# Mutating a minibinder against a RelE/ParE family toxin

A surface that mixes charged and oily side chains poses a double problem: a binder must cover the hydrophobic parts while offering partners to any polar groups it pulls away from water. The target here, a type II toxin-antitoxin system RelE/ParE family toxin from Lactobacillales, presented such a site, with a cluster of aspartates beside methionine, leucine and tryptophan.

Target sequence: MEKPEFEIFIRPNGHAEFLDFLGTLSQDDQDMVNGLIKAVEDVGMLHAIRKQWVKKLARNLYELRMSTDDTIQRVIYFHVAGPRYIITHGFTKKQEKTPRRQI

Starting binder: MDIRIVELVEELVRELKRLGVKTNAILYHHKLFRDAVRIVEREGSEVLDNNARAAARVLLDIVKGRVKREKSGKFGYPLELVARIEKLL

Predicted structure:
């Protein structure tokens, strides 16, 4: 099973939306996000999906998902070829109450 | 999973909390490690053991980076624990 290798999309002028996103985060939240990326590279895409660290949004579109009490961070990426995946961007959602599971 | 790794990680996190280091990154990746260990205990495969070790390695890297940014000598024991865990991984 091939282990994923993440790359960051960089525009010809050197600009990277994912790096801009990281710059909006505290160092602690940057560490959390980068740590999950590394964990997915280490365990592989199949296990990451099974553990629900990754959600398939559409054909060839994936989302890393992590939540804390305060924030929800999401990182968007897609598959290129073989083990190669490209991260396009990320964003923070303000925390919203999900439907209660105690029904 | 080598129980010494699990025990040392728990001691490390407990000691960091005692010293006032309670961060989202540490708490999140500690949870990932604990979840991976539970799966190893239930299913016992070499692949799942390697995944739990990978989760521990990520946690240790986060801890080292955070302690370095504190620029304080009070983290000698946590760093000793990190080194001991790394030798077992």
């Amino acid at each position: 099973m091939e282990k994923p290798e993440f790359e960051i999309f960089i525009r010809p002028n050197g600009h990277a939306e994912f790096l801009d996103f990281l710059g909006t985060l505290s160092q602690d939240d940057q560490d959390m996000v980068n740590g999950l990326i590394k964990a997915v590279e280490d365990v592989g895409m199949l296990h990451a999906i099974r553990k629900q660290w990754v959600k398939k949004l559409a054909r060839n579109l994936y989302e890393l998902r992590m939540s804390t009490d305060d924030t929800i961070q999401r990182v968007i990426y897609f598959h290129v070829a073989g083990p190669r995946y490209i991260i396009t961007h990320g964003f923070t959602k303000k925390q919203e109450k999900t439907p209660r599971r105690q029904i | 999973m080598d129980i010494r790794i699990v025990e040392l990680v728990e001691e490390l996190v407990r000691e960091l909390k005692r010293l006032g280091v309670k961060t989202n990154a540490i708490l999140y990746h500690h949870k990932l490690f604990r979840d991976a260990v539970r799966i190893v205990e239930r299913e016992g495969s070499e692949v799942l053991d390697n995944n739990a070790r990978a989760a521990a390695r990520v946690l240790l890297d986060i801890v080292k980076g955070r302690v370095k940014r504190e620029k304080s000598g009070k983290f000698g024991y946590p760093l000793e624990l990190v080194a001991r865990i790394e030798k077992l991984l």

Every structure and binding outcome described here was predicted by computation, and none was measured.

The 89-residue binder met the toxin through its second and third helices and the loop leading into helix 2. Each mutant was made from, and compared with, the reference, meaning the best design up to that point.

## Mutant 1: L32A

L32A underperformed the starting design in silico by a wide margin. In helix 2, binder L32 had rested against target W53, whereas the alanine mutant could not be placed reliably on the toxin. A lone methyl group probably covered too little of the tryptophan ring.

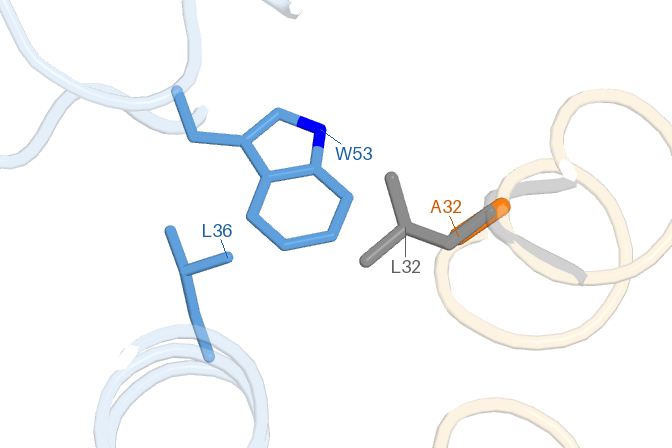
L32A laid onto the earlier design's pose near target L36 and W53, with the old side chain gray, the new one orange and target residues blue. Throughout, dashed lines are the polar contacts of just the one model drawn; only those that persist from model to model count as bonds in the text.

## Mutant 2: N24T

N24T also underperformed severely. Binder N24, at the start of helix 2, had made a backbone hydrogen bond to target D28 and touched target T68. With threonine, no dependable complex emerged. Asparagine often suits the beginning of a helix, and a branch so near the backbone may have disturbed that geometry.

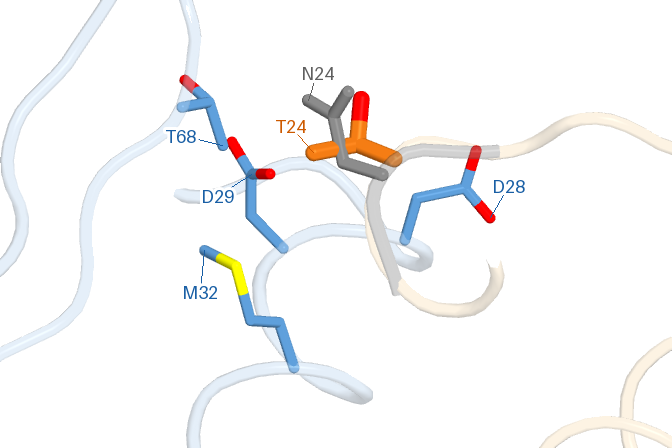
N24T beside target D28, D29, M32 and T68.

## Mutant 3: T23S

T23S greatly outperformed the starting design in silico and became the reference. The loop threonine had both hydrogen-bonded to target D28 and pressed against it. Serine kept only the hydrogen bond, while binder H29 gained one to the backbone of target L36. Removing a methyl group beside the carboxylate may have let helix 2 settle more favorably.

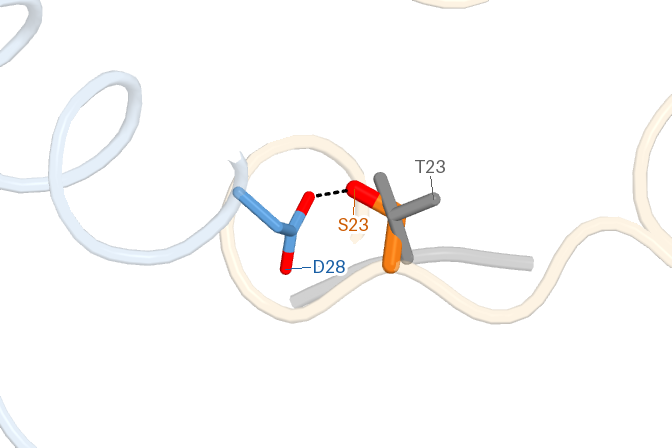
T23S next to target D28.

## Mutant 4: L32M

With L32M, the binder underperformed the new reference. Methionine preserved leucine's contact with target W53 and also reached target L36, so the contacts alone did not explain the loss. One possibility is the entropic cost of holding a more flexible side chain still.

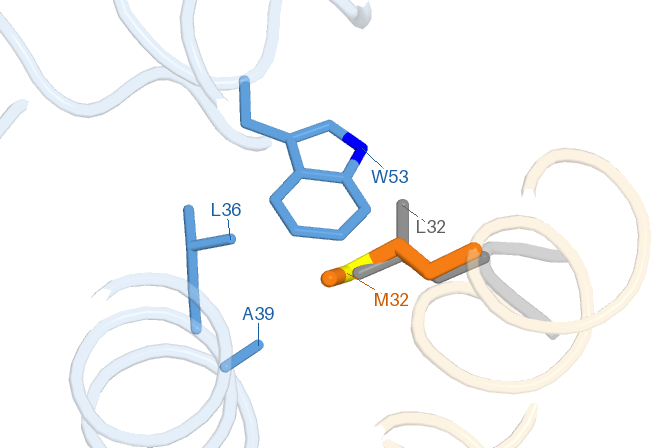
L32M among target L36, A39 and W53.

## Mutant 5: L32A

Made this time alongside S23, L32A heavily underperformed in silico. Leucine's contact with target W53 disappeared, alanine found no consistent partner, and the binder shifted on the toxin. This suggested that a substantial side chain here helped to position helix 2.

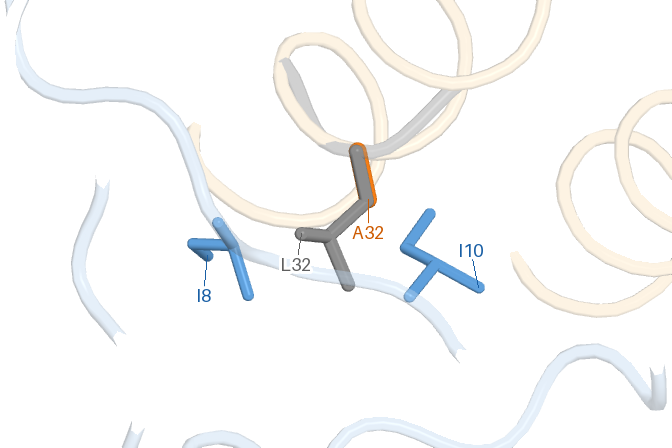
L32A with the old binder laid onto the new pose, showing target I8 and I10.

## Mutant 6: H29N

The H29N mutant underperformed by a large margin. Binder H29 in helix 2 had hydrogen-bonded to the backbone of target M32 and L36 while lying against G35 and L36. After the mutation, the binding mode was uncertain. Asparagine can form similar hydrogen bonds, but it probably lacked the ring's reach and packing surface.

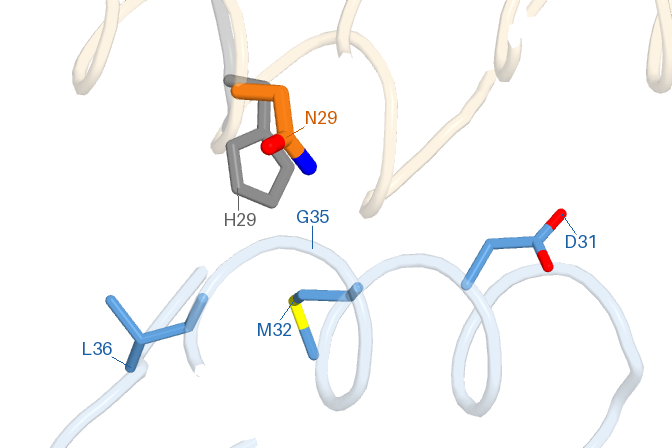
H29N facing target D31, M32, G35 and L36.

## Mutant 7: L27R

L27R outperformed the reference in silico and was carried forward with T23S. The helix 2 leucine had made no lasting contact with the toxin, whereas arginine formed a salt bridge with target D69. A long, positive side chain apparently put an idle position within reach of an acidic patch.

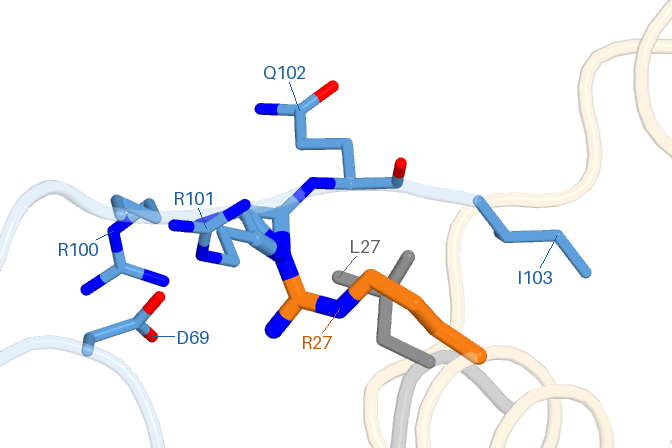
L27R with target D69 and the stretch from R100 to I103.

## Mutant 8: N51F

N51F sharply underperformed the updated reference. In helix 3, binder N51 had touched target V43, but phenylalanine left the complex without a trustworthy arrangement. Although valine is a hydrophobic neighbor, the ring may have been too bulky, or ill suited to the polar groups nearby.

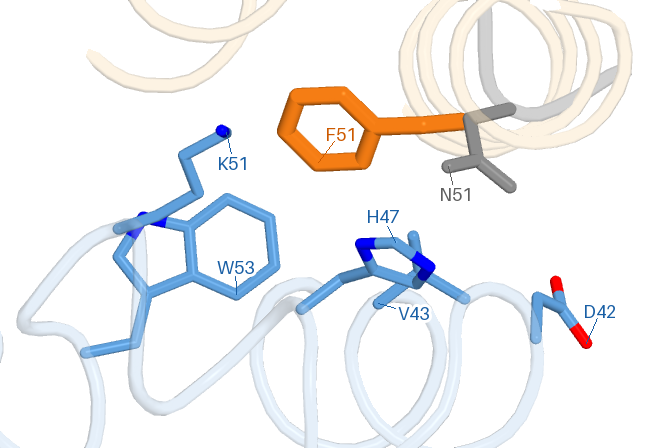
N51F near target D42, V43, H47, K51 and W53.

## Mutant 9: I62H

Introducing I62H made the binder underperform badly in silico. Binder I62 in helix 3 had leaned on target D31, and the histidine mutant had no well-defined position. A polar residue might seem the natural partner for aspartate, but isoleucine's aliphatic shape probably mattered more here.

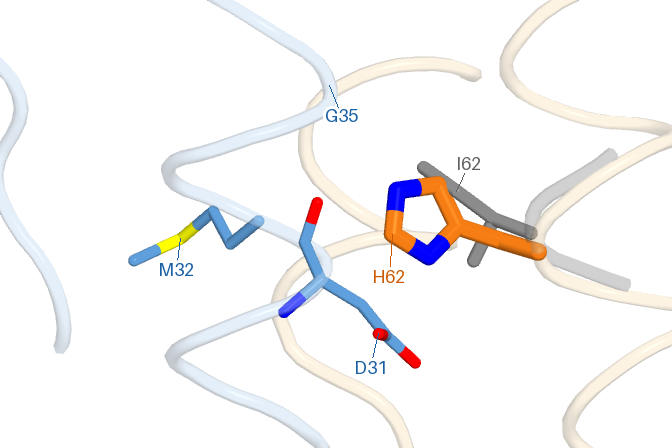
I62H laid onto the earlier design's pose beside target D31, M32 and G35.

## Mutant 10: L32I

L32I outperformed the reference in silico, joining T23S and L27R in the new one. Both leucine and isoleucine contacted target W53, so no new partner accounted for the gain. Isoleucine has the same size but branches closer to the backbone, which may have fitted the tryptophan better than leucine, flexible methionine or small alanine did.

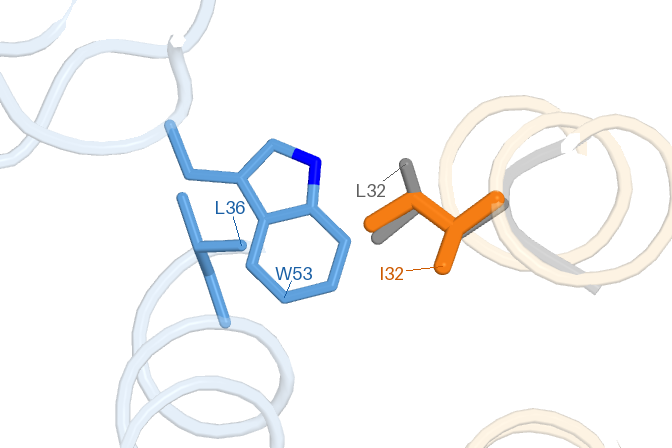
L32I alongside target L36 and W53.

## Mutant 11: I32A

The I32A mutation yielded a design that underperformed. Where isoleucine had sat against target W53, alanine only grazed it. Binder H29 lost its hydrogen bond to the backbone of target L36, and binder A54 lost contact with target D42.

Meanwhile, binder R27 and D49 gained salt bridges to target D70 and K51, respectively, and binder N51 also met that lysine. These additions apparently could not repay the losses along helix 2.

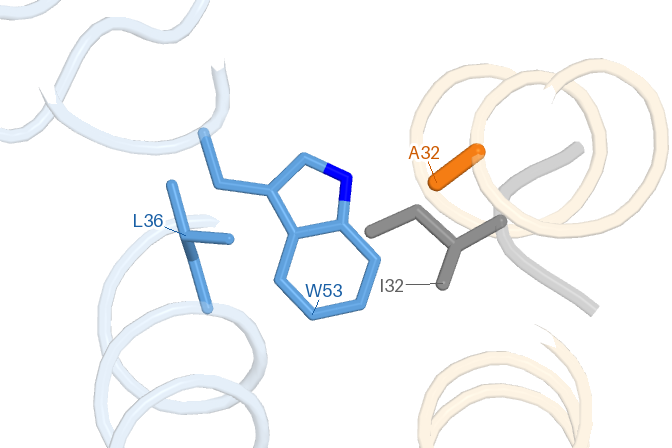
I32A with target L36 and W53.

## Mutant 12: I62Y

In silico, I62Y greatly underperformed the reference. Isoleucine had contacted target D31, while tyrosine gave no credible placement from which to read new contacts. Together with the histidine result, this suggested that a rigid aromatic ring fitted poorly against this part of the target helix.

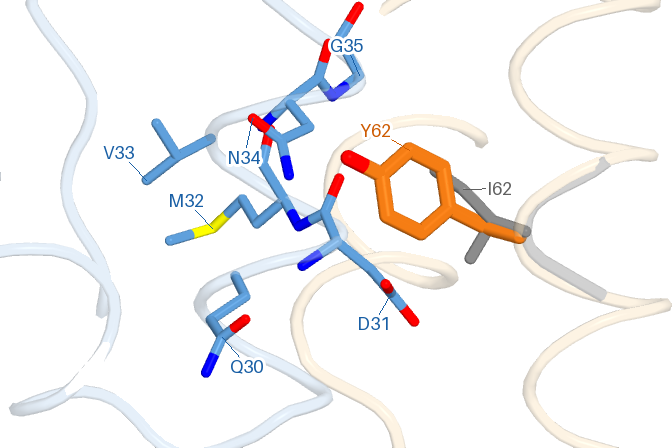
I62Y laid onto the earlier design's pose along target Q30 to G35.

## Mutant 13: S23R

S23R underperformed drastically. Serine had hydrogen-bonded to target D28, and with arginine the prediction failed to settle on a reliable complex. Opposite charge was evidently not enough. Since serine had also surpassed threonine, the loop probably had little room to spare.

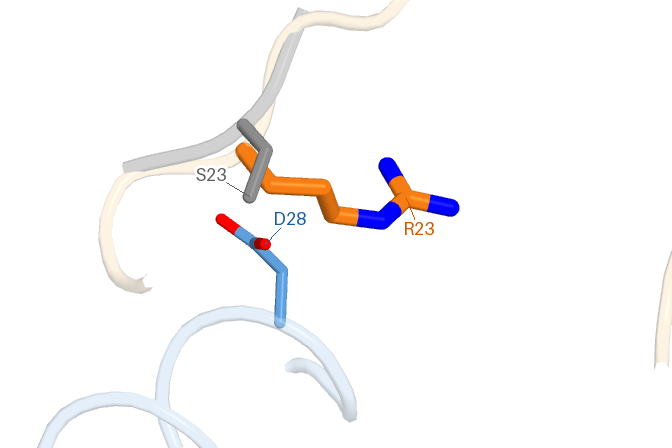
S23R laid onto the earlier design's pose at target D28.

## Mutant 14: N24Y

The binder carrying N24Y strongly underperformed in silico. In the reference, binder N24 hydrogen-bonded to target D29, in addition to its backbone bond to D28 and its contact with T68. The tyrosine mutant's placement was doubtful. As with threonine, the likely problem was losing a compact amide suited to this acidic corner.

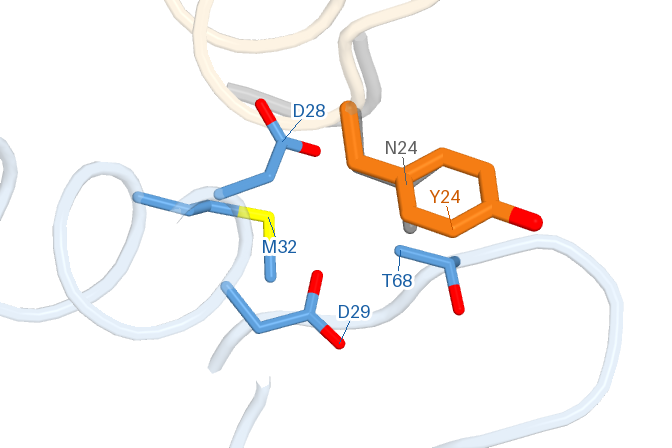
N24Y amid target D28, D29, M32 and T68.

## Mutant 15: Y28F

Y28F roughly matched the reference in silico and was not adopted. Both rings extended from helix 2 onto target M32, L36 and M66. The hydroxyl therefore seemed dispensable, with the ring supplying the cover for this hydrophobic patch.

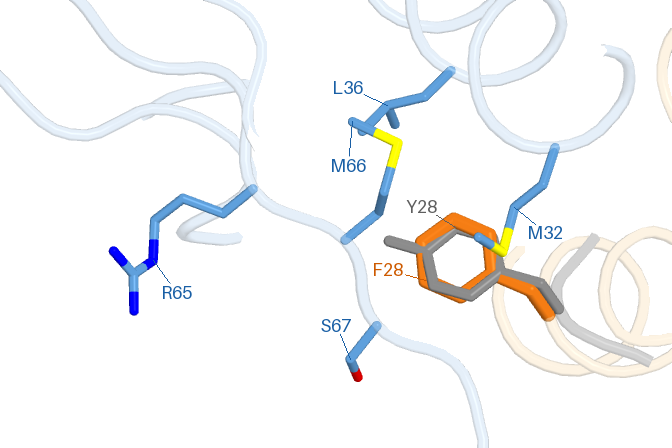
Y28F with target M32, L36, R65, M66 and S67.

## Mutant 16: H29Y

H29Y underperformed the reference. Tyrosine retained the hydrogen bonds to the backbone of target M32 and L36 and the contact with G35, but its packing moved from L36 to M32. Binder N24, Y28 and I39 lost their contacts with target T68, L36 and K51, respectively.

In helix 3, binder N51 gained contacts with target K51 and W53, and binder R57 formed a salt bridge with target D42. The larger ring may have favored helix 3 at a greater cost to helix 2.

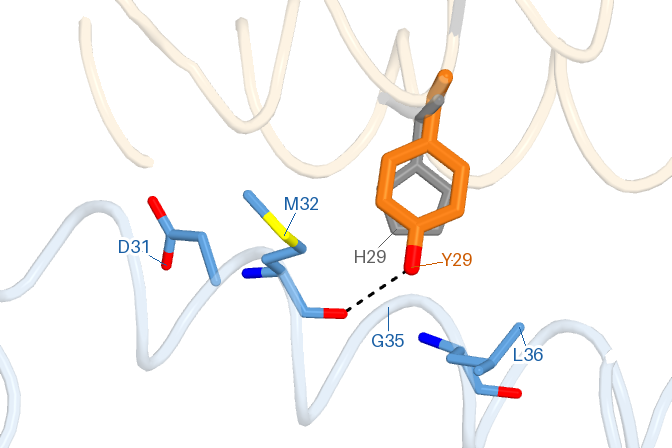
H29Y opposite target D31, M32, G35 and L36.

## Mutant 17: N51D

N51D performed about on a par with the reference in silico, so asparagine stayed. Aspartate kept the contact with target V43 and also met H47 and K51, forming a hydrogen bond and a salt bridge, respectively. Binder V58 gained contact with target A39, while binder A54 lost target D42. The cost of stripping water from a charge may have offset the new bonds.

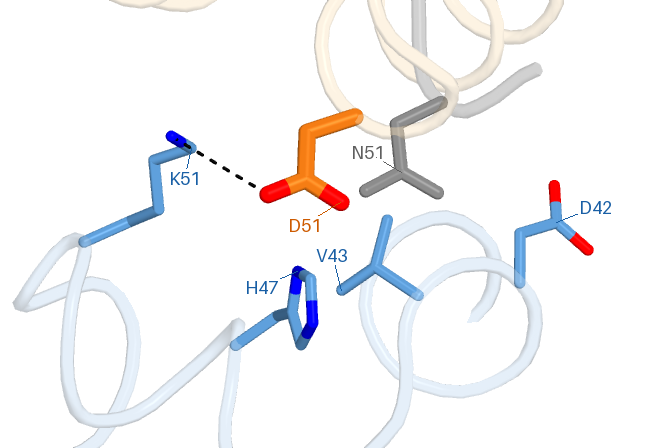
N51D beside target D42, V43, H47 and K51.

## The resulting design: T23S, L27R and L32I

Mutant 10 was the best design overall. It far outperformed the starting binder in silico, and its interface was predicted with confidence.

Final binder: MDIRIVELVEELVRELKRLGVKSNAIRYHHKIFRDAVRIVEREGSEVLDNNARAAARVLLDIVKGRVKREKSGKFGYPLELVARIEKLL

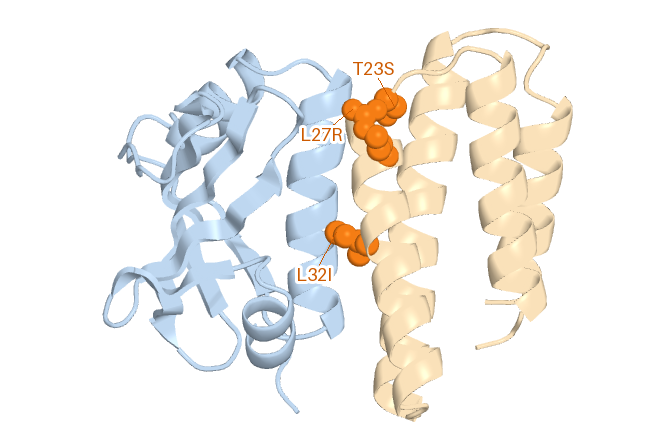
The whole final complex, with the target pale blue, the binder pale orange and the side chains changed by T23S, L27R and L32I as orange spheres.

## What this target wants from a binder

At the acidic cluster, the predictions favored compact residues. Binder S23 and backbone hydrogen bonds from N24 and A25 held target D28, with N24 also engaging target D29. Salt bridges came from helix 3, where binder R66 and R69 paired with target D28 and D31. Arginine was also favored at binder position 27, although its bridge to target D69 did not appear among the final design's contacts.

For the hydrophobic patch, the predictions favored isoleucine at binder position 32 against target W53, and accepted either tyrosine or phenylalanine at 28 over target M32, L36 and M66. Histidine was preferred at binder position 29, where it combined packing with hydrogen bonds to the target backbone. In helix 3, the preferred residues were isoleucine at 62 and a small polar one, asparagine or aspartate, at 51.

The binder substitutions to avoid, according to these predictions, were arginine or threonine at 23, threonine or tyrosine at 24, asparagine or tyrosine at 29, alanine or methionine at 32, and aromatic rings at 51 and 62. Side-chain size and shape appeared to be a better guide to predicted binding than added contacts alone.